A histidine, the only one in the target, sits on a strand between an acidic helix and a loop carrying two tyrosines. The target is a polymerase nucleotidyl transferase domain-containing protein from Bacteria candidate phyla, possibly just one domain of it.

Target sequence: MVRNCTEDREMDNTKNIDKSVLAKAKKYRKLLEENGVKISAFYLFGSQAQGTAKPGSDIDIGVVSSDFTKDRITEAVKLDLLGDKIDSAIEPHPFSPEEFKDKYYLLAQEVSKTGIKV

Starting minibinder, 85 residues: QKYYLAVKFVEDPNGNIQLIVIIFYDENGREIDIIRIKPDTPKSTLERYLKTLKKAIEKAPEEYKEDIKKAKKALDILKELIKQQ

Predicted structure:
């Protein structure tokens, strides 16, 4: 088997997502990589991923990288300033891989359970 | 180190506020909320942030005095942005 059914179903559900939002998320991932962020996982989550977004809704992005330490505020600022070059509605949330696996980190669990991999 | 909140101010080359980031933490240092204040943030969003930030300042433990000072500065800027819209 080349692909598992769960991953295929999640990718197929991206059709419910605003195409322009998804395109911006992909451009944002590329911009982060060009700026030296080693991304191990990248998620669109929140209202955009759930199909409940309204005009003016934020574009919530989860970024998992081994480059991220526990200096969350500095990491968030770097990601935010890069996101503004694409769309000021982008709201990034950085995680280390260790933080992303933490079962008691409710935000990380929300992103992993309900987010769409980009 | 664990914070009740952390605040960072970013200015553009002209010295004007470009971005204020405020992260709120639980007792174990996990992010529970984040506020991003920008010149183009919609008024309704700024008003929501105002309520959140006032509440956090009001309930802040004394050990976070320096972070609260920064939060109060952010509150003043937030009020000014709301007033300008």
């Amino acid at each position: 088997m080349v692909r598992n059914c769960t991953e295929d179903r999640e990718m197929d559900n991206t059709k419910n997502i605003d195409k322009s939002v998804l395109a911006k998320a992909k451009k944002y991932r590329k911009l982060l990589e060009e700026n030296g962020v080693k991304i191990s996982a990248f998620y669109l989550f929140g209202s955009q991923a759930q199909g409940t977004a309204k005009p003016g809704s934020d574009i919530d992005i989860g970024v998992v990288s081994s480059d991220f330490t526990k200096d969350r505020i500095t990491e968030a600022v770097k990601l935010d300033l890069l996101g503004d070059k694409i769309d000021s509605a982008i709201e990034p949330h950085p995680f280390s891989p260790e933080e992303f696996k933490d079962k008691y980190y409710l935000l990380a669990q929300e992103v992993s359970k309900t987010g769409i991999k980009v | 180190q664990k914070y009740y909140l952390a605040v960072k101010f970013v200015e553009d080359p002209n010295g004007n506020i470009q971005l204020i980031v405020i992260i709120f933490y639980d007792e174990n240092g996990r992010e529970i909320d984040i506020i991003r204040i920008k010149p183009d943030t919609p008024k309704s969003t700024l008003e929501r942030y105002l309520k959140t930030l006032k509440k956090a300042i009001e309930k802040a433990p004394e050990e976070y005095k320096e972070d609260i000072k920064k939060a109060k500065k952010a509150l003043d800027i937030l009020k000014e942005l709301i007033k300008q819209q």

Every structure and binding effect here is computed, not measured. Each variant is compared with the parent, the best design so far. Mutated residues are always the binder's, and the partners they touch are the target's.

## Variant 1

Binder Tyr25 grazes Arg72 and Ile73, while strand residue Arg36 salt-bridges Asp80 and Glu91 and hydrogen-bonds to Pro92's backbone. What follows from Tyr25 to Leu with Arg36 to Glu?

Prediction: The variant ranks far lower and has no reliable pose. Glutamate facing two target carboxylates is probably repelled, though the leucine may contribute.

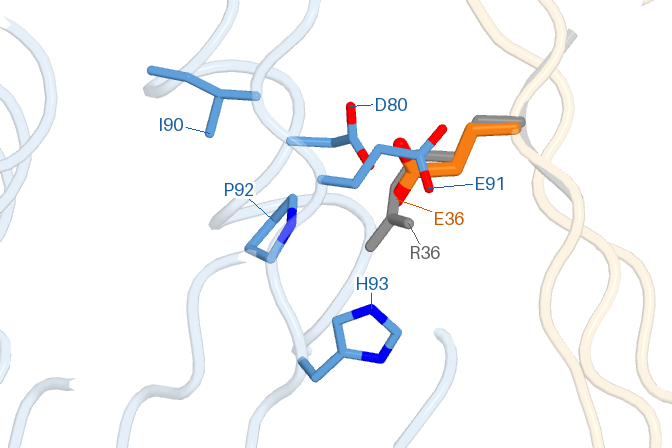
Arg36 to Glu, overlaid on the parent's pose near Asp80 and Glu91, with the old side chain gray, the new orange and target residues blue. Only one of the repeated predictions is pictured each time, with dashes for its possible hydrogen bonds; the discussion ignores those that don't recur across predictions.

## Variant 2

Strand residue Ile23 rests against Arg72 and Ile73; loop residue Lys38 pairs with Asp80 and Asp84. How does Ile23 to Tyr with Lys38 to Asn fare?

Prediction: It ranks far lower. Tyrosine keeps both partners, but asparagine makes no lasting contact, plausibly because it is short and uncharged.

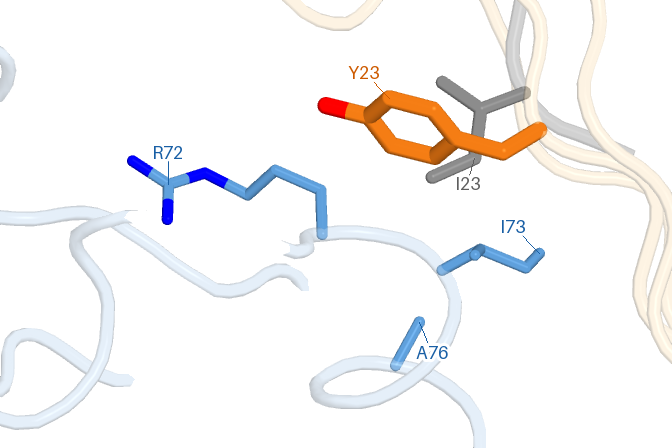
Ile23 to Tyr beside target Arg72 and Ile73.

## Variant 3

Loop residue Arg30 salt-bridges Asp102 and lies against Tyr104 and Tyr105; strand residue Ile34 skims Ala76 and His93. What about Arg30 to Tyr with Ile34 to Met?

Prediction: The pair ranks far higher and becomes the parent. Tyr30 keeps those neighbors, adds Glu99 and hydrogen-bonds to Asp102, while Met34 settles against Ala76. Both may fill the interface better.

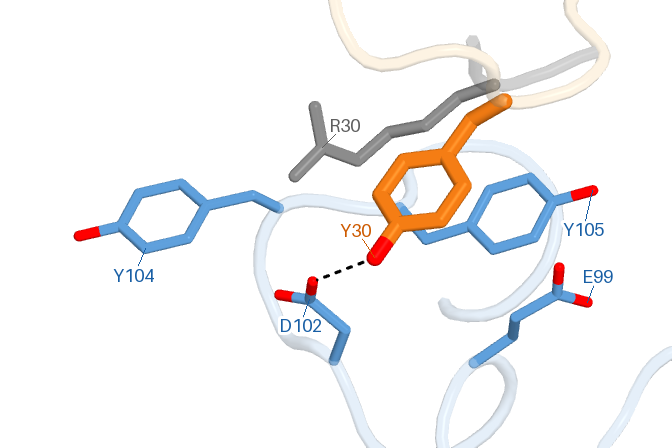
Arg30 to Tyr among target Glu99, Asp102, Tyr104 and Tyr105.

## Variant 4

Binder Arg36 and Lys38 together engage Asp80, Asp84 and Glu91. Where does Arg36 to Leu with Lys38 to Tyr rank?

Prediction: Far lower. Leucine touches Ala76, Val77 and Asp80, and tyrosine hydrogen-bonds to Asp80 and meets Leu81. These contacts apparently cannot replace the salt bridges.

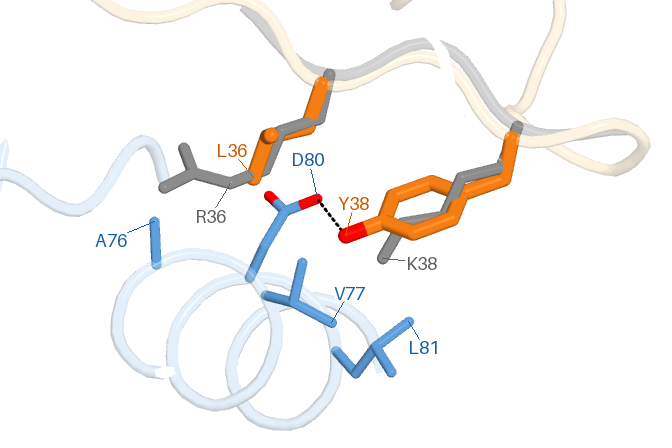
Arg36 to Leu and Lys38 to Tyr near target Asp80 and Leu81, with the parent overlaid on the new pose.

## Variant 5

Binder Tyr30 spans Glu99, Asp102, Tyr104 and Tyr105; helical Ser44 has no steady partner. What does Tyr30 to Arg with Ser44 to Glu do?

Prediction: This ranks lower. Arginine regains the Asp102 salt bridge but misses Glu99, and Glu44 stays off the interface. The ring's broader contact seems worth more than the charge.

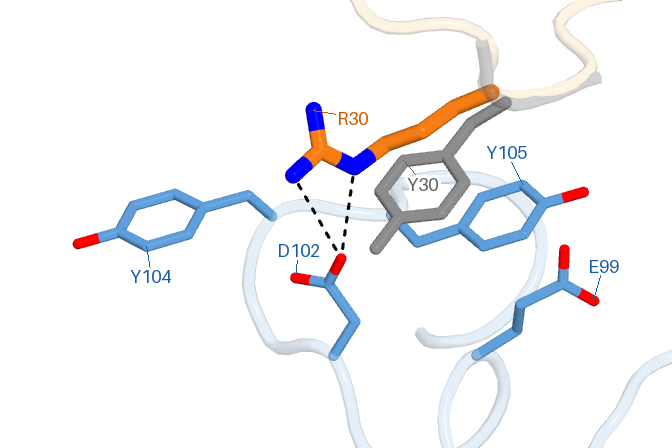
Tyr30 to Arg near target Glu99 and Asp102.

## Variant 6

Loop residue Glu31 hydrogen-bonds to His93, touches Leu107 and bonds through its backbone to Tyr105; Arg36 bridges Asp80 and Glu91. How does Glu31 to Tyr with Arg36 to Lys compare?

Prediction: The ranking is far lower. Tyr31 lies against His93 and Pro94 without the histidine hydrogen bond. Lys36 keeps Asp80 and bonds to the Ser88 and Ile90 backbone, but loses Glu91 and Pro92. Arginine's broad tip may matter beyond its charge.

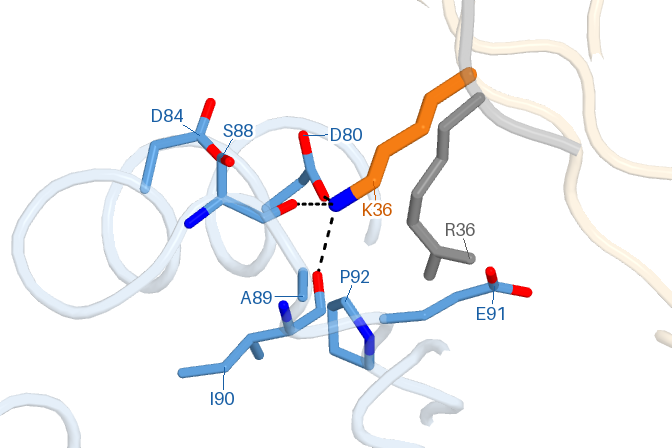
Arg36 to Lys near target Asp80, Ser88, Ile90 and Glu91.

## Variant 7

Binder Ile23 adjoins Arg72 and Ile73, and Arg36 holds Asp80 and Glu91. What comes of Ile23 to Arg with Arg36 to Ile?

Prediction: It ranks far lower, with no dependable pose. Placing positive charge near target Arg72 and removing it from the acids could both hurt.

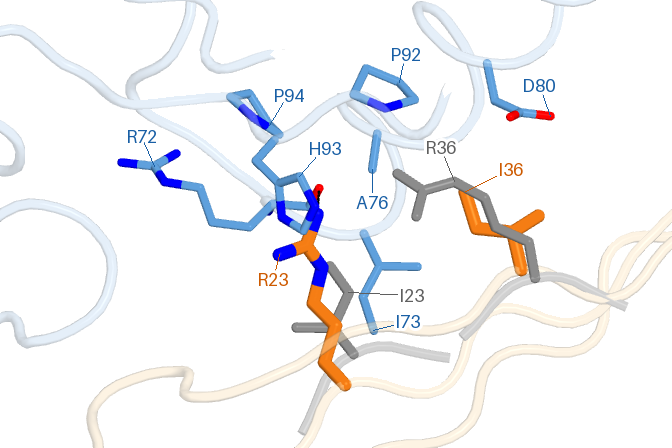
Arg36 to Ile and Ile23 to Arg, with target Arg72, Ile73 and Asp80.

## Variant 8

Binder Tyr30 hydrogen-bonds to Asp102, and Glu31 to His93. What is the effect of Tyr30 to Ile with Glu31 to Gln?

Prediction: The design ranks far lower. Both new residues contact only Tyr105, glutamine through a hydrogen bond. The loop's reduced reach is the likely cost.

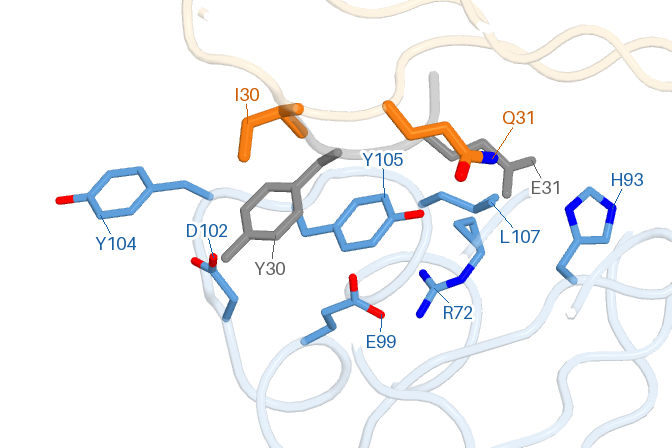
Glu31 to Gln and Tyr30 to Ile near target His93, Asp102 and Tyr105.

## Variant 9

Binder Ile23 meets Arg72 and Ile73; Glu31 meets His93, Tyr105 and Leu107. How does the site take Ile23 to Tyr with Glu31 to Trp?

Prediction: Far lower is where it ranks. Tyrosine loses Ile73, and tryptophan touches His93 and Leu107 without either hydrogen bond. Binder Met34 leaves Ala76 for Glu91, suggesting that the bulky rings shift the fit.

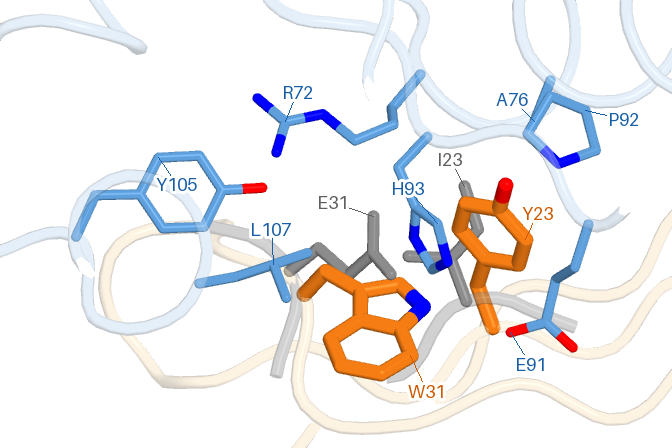
Glu31 to Trp and Ile23 to Tyr near target Arg72, His93 and Leu107.

## Variant 10

Strand residue Ala6 touches Ile73, and Glu31 bonds to His93. What happens with Ala6 to Val and Glu31 to Arg?

Prediction: The variant ranks far lower. Valine keeps Ile73, whereas arginine leaves His93 and Leu107 for Pro94. A long positive side chain may fit poorly in this region near target Arg72.

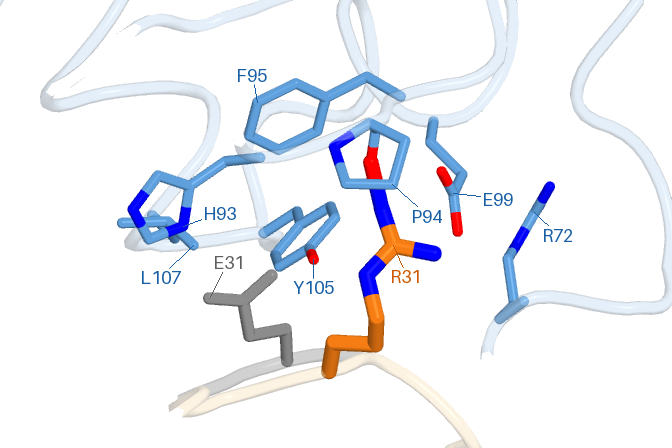
Glu31 to Arg among target Arg72, His93 and Pro94.

## Variant 11

Strand residue Leu19 covers Asp80 and Leu81, while Tyr30 extends from Glu99 to Tyr105. Where does Leu19 to Ala with Tyr30 to Arg land?

Prediction: It ranks far lower. Alanine loses both partners, arginine again misses Glu99, and binder Arg36 loses its Pro92 hydrogen bond. The drop exceeds Variant 5's, hinting that leucine's bulk matters.

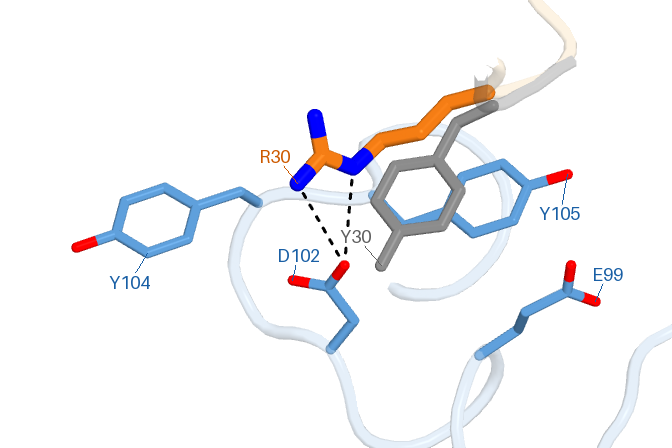
Tyr30 to Arg beside target Asp102, Tyr104 and Tyr105.

## Variant 12

Binder Ile23 contacts Arg72 and Ile73, and Glu31 reaches His93 and Leu107. What results from Ile23 to Gln with Glu31 to Asp?

Prediction: This pair ranks lower. Glutamine retains only Ile73, and aspartate only Tyr105. Polarity at 23 or shorter reach at 31 could be responsible.

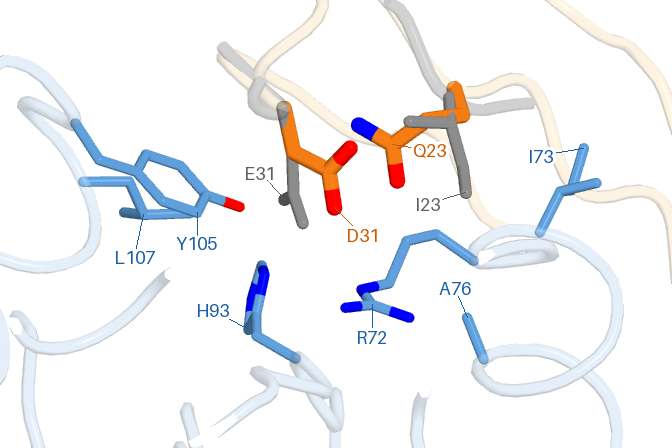
Glu31 to Asp and Ile23 to Gln near target Ile73, His93 and Tyr105.

## Variant 13

On the binder's first strand, Ala6 touches Ile73, and Val10 touches Val77 and Leu81. How does Ala6 to Asn with Val10 to Ile do?

Prediction: It ranks about level, so the parent stays. Asparagine keeps Ile73 and isoleucine keeps Val77 but not Leu81, suggesting some latitude along this strand.

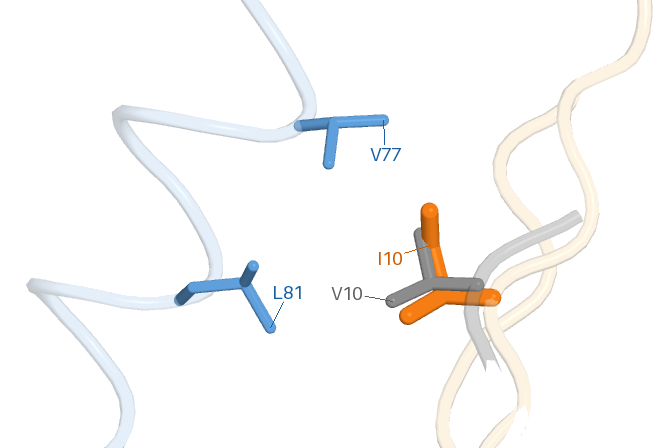
Val10 to Ile beside target Val77 and Leu81.

## Variant 14

Binder Glu31 bonds to His93 and Tyr105; helical Arg48 has no steady partner. What about Glu31 to Val with Arg48 to His?

Prediction: The ranking hardly moves, and the parent stays. Valine only brushes Arg72, Tyr105 and Leu107, and His48 remains off the interface. The contacts do not explain this tolerance, but the histidine bond appears dispensable, so its loss alone is unlikely to explain the earlier drops.

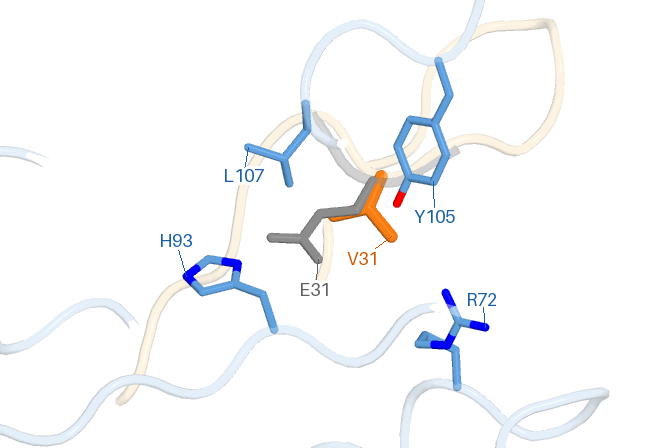
Glu31 to Val near target Arg72, His93, Tyr105 and Leu107.

## Variant 15

Binder Ile23 leans on Arg72 and Ile73; loop residue Asn28 has no lasting contact. What does Ile23 to Leu with Asn28 to Arg bring?

Prediction: It ranks higher and becomes the parent. Leucine keeps both partners, arginine grazes Tyr104, and binder Gly29 gains a backbone hydrogen bond to Arg72. Binder Tyr30 loses Tyr104, and Arg36 its Glu91 salt bridge. The loop may sit better, but neither mutation can be credited alone.

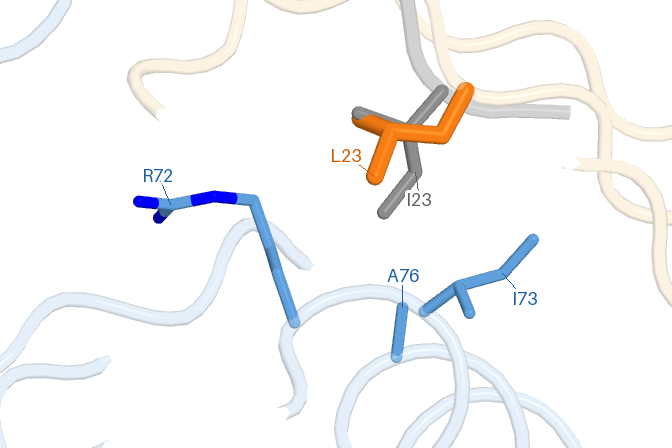
Ile23 to Leu beside target Arg72, Ile73 and Ala76.

## Variant 16

Strand residue Lys8 lies across Ile73, Thr74 and Val77; helical Lys55 has no steady partner. How does Lys8 to Ala with Lys55 to His compare?

Prediction: The two designs rank alike, and the parent stays. Alanine keeps only Ile73, His55 gains no partner, and binder Arg36 again bridges Glu91. Lysine's extra contacts seem to add little.

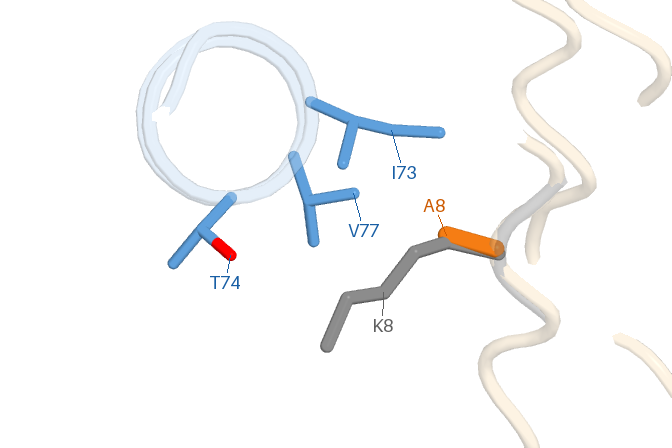
Lys8 to Ala near target Ile73, Thr74 and Val77.

## Variant 17

Binder Lys38 pairs with Asp80 and Asp84 and bonds to Ser88's backbone; helical Lys59 lacks a steady partner. What follows from Lys38 to Arg with Lys59 to Asn?

Prediction: The rank is essentially unchanged, leaving the parent in place. Arginine preserves all three interactions, and Asn59 stays off the interface. Either long positive side chain apparently serves at 38.

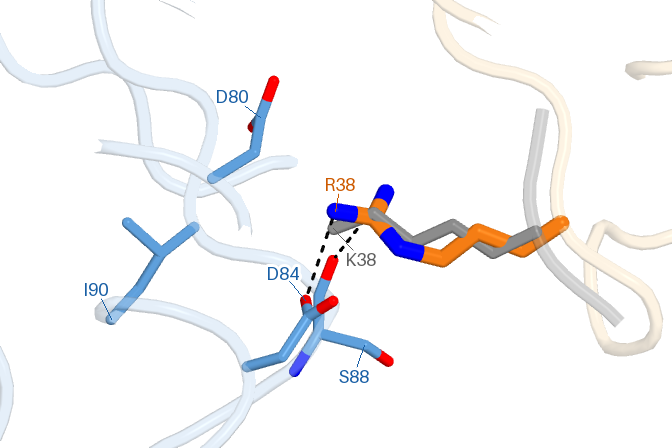
Lys38 to Arg among target Asp80, Asp84 and Ser88.

## Variant 18

Binder Leu23 touches Arg72 and Ile73, and Tyr30 touches Glu99, Asp102 and Tyr105. Where does Leu23 to Ile with Tyr30 to Arg rank?

Prediction: It ranks far lower. Isoleucine keeps the same partners; arginine bridges Asp102 and meets Tyr104 but loses Glu99. Every return to Arg30 accompanies a drop, which points to a preference for tyrosine.

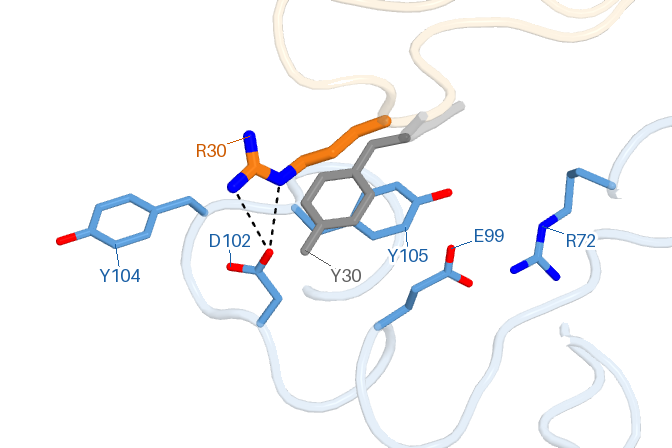
Tyr30 to Arg near target Glu99, Asp102 and Tyr105.

## What the target wants

The best design is Variant 15, carrying Ile23 to Leu, Asn28 to Arg, Arg30 to Tyr and Ile34 to Met. It ranks far higher than the start, with a confidently predicted interface.

Final sequence: QKYYLAVKFVEDPNGNIQLIVILFYDERGYEIDMIRIKPDTPKSTLERYLKTLKKAIEKAPEEYKEDIKKAKKALDILKELIKQQ

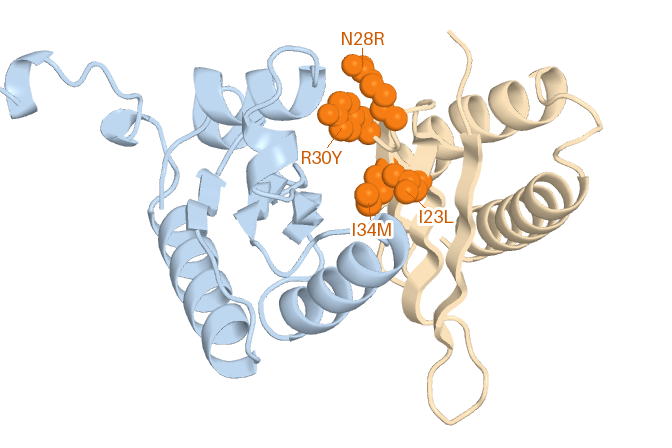
The final complex, target pale blue and binder pale orange, with side chains that differ from the start as orange spheres.

The predictions favor arginine at binder position 36 and lysine or arginine at 38, facing target Asp80, Asp84 and Glu91. They favor tyrosine at 30, against target Glu99, Asp102 and Tyr105. Along the target helix from Arg72 to Leu81, they favor nonpolar side chains: leucine at 19 and 23, and methionine at 34. Position 31 accepts glutamate or valine, while 6, 8 and 10 tolerate some change.

Since mutations come in pairs, individual effects remain inferences. With that caution, the predictions argue against losing positive charge at 36 or 38, shrinking 19, replacing the tyrosine at 30, or putting an aromatic ring or arginine at 23 or 31.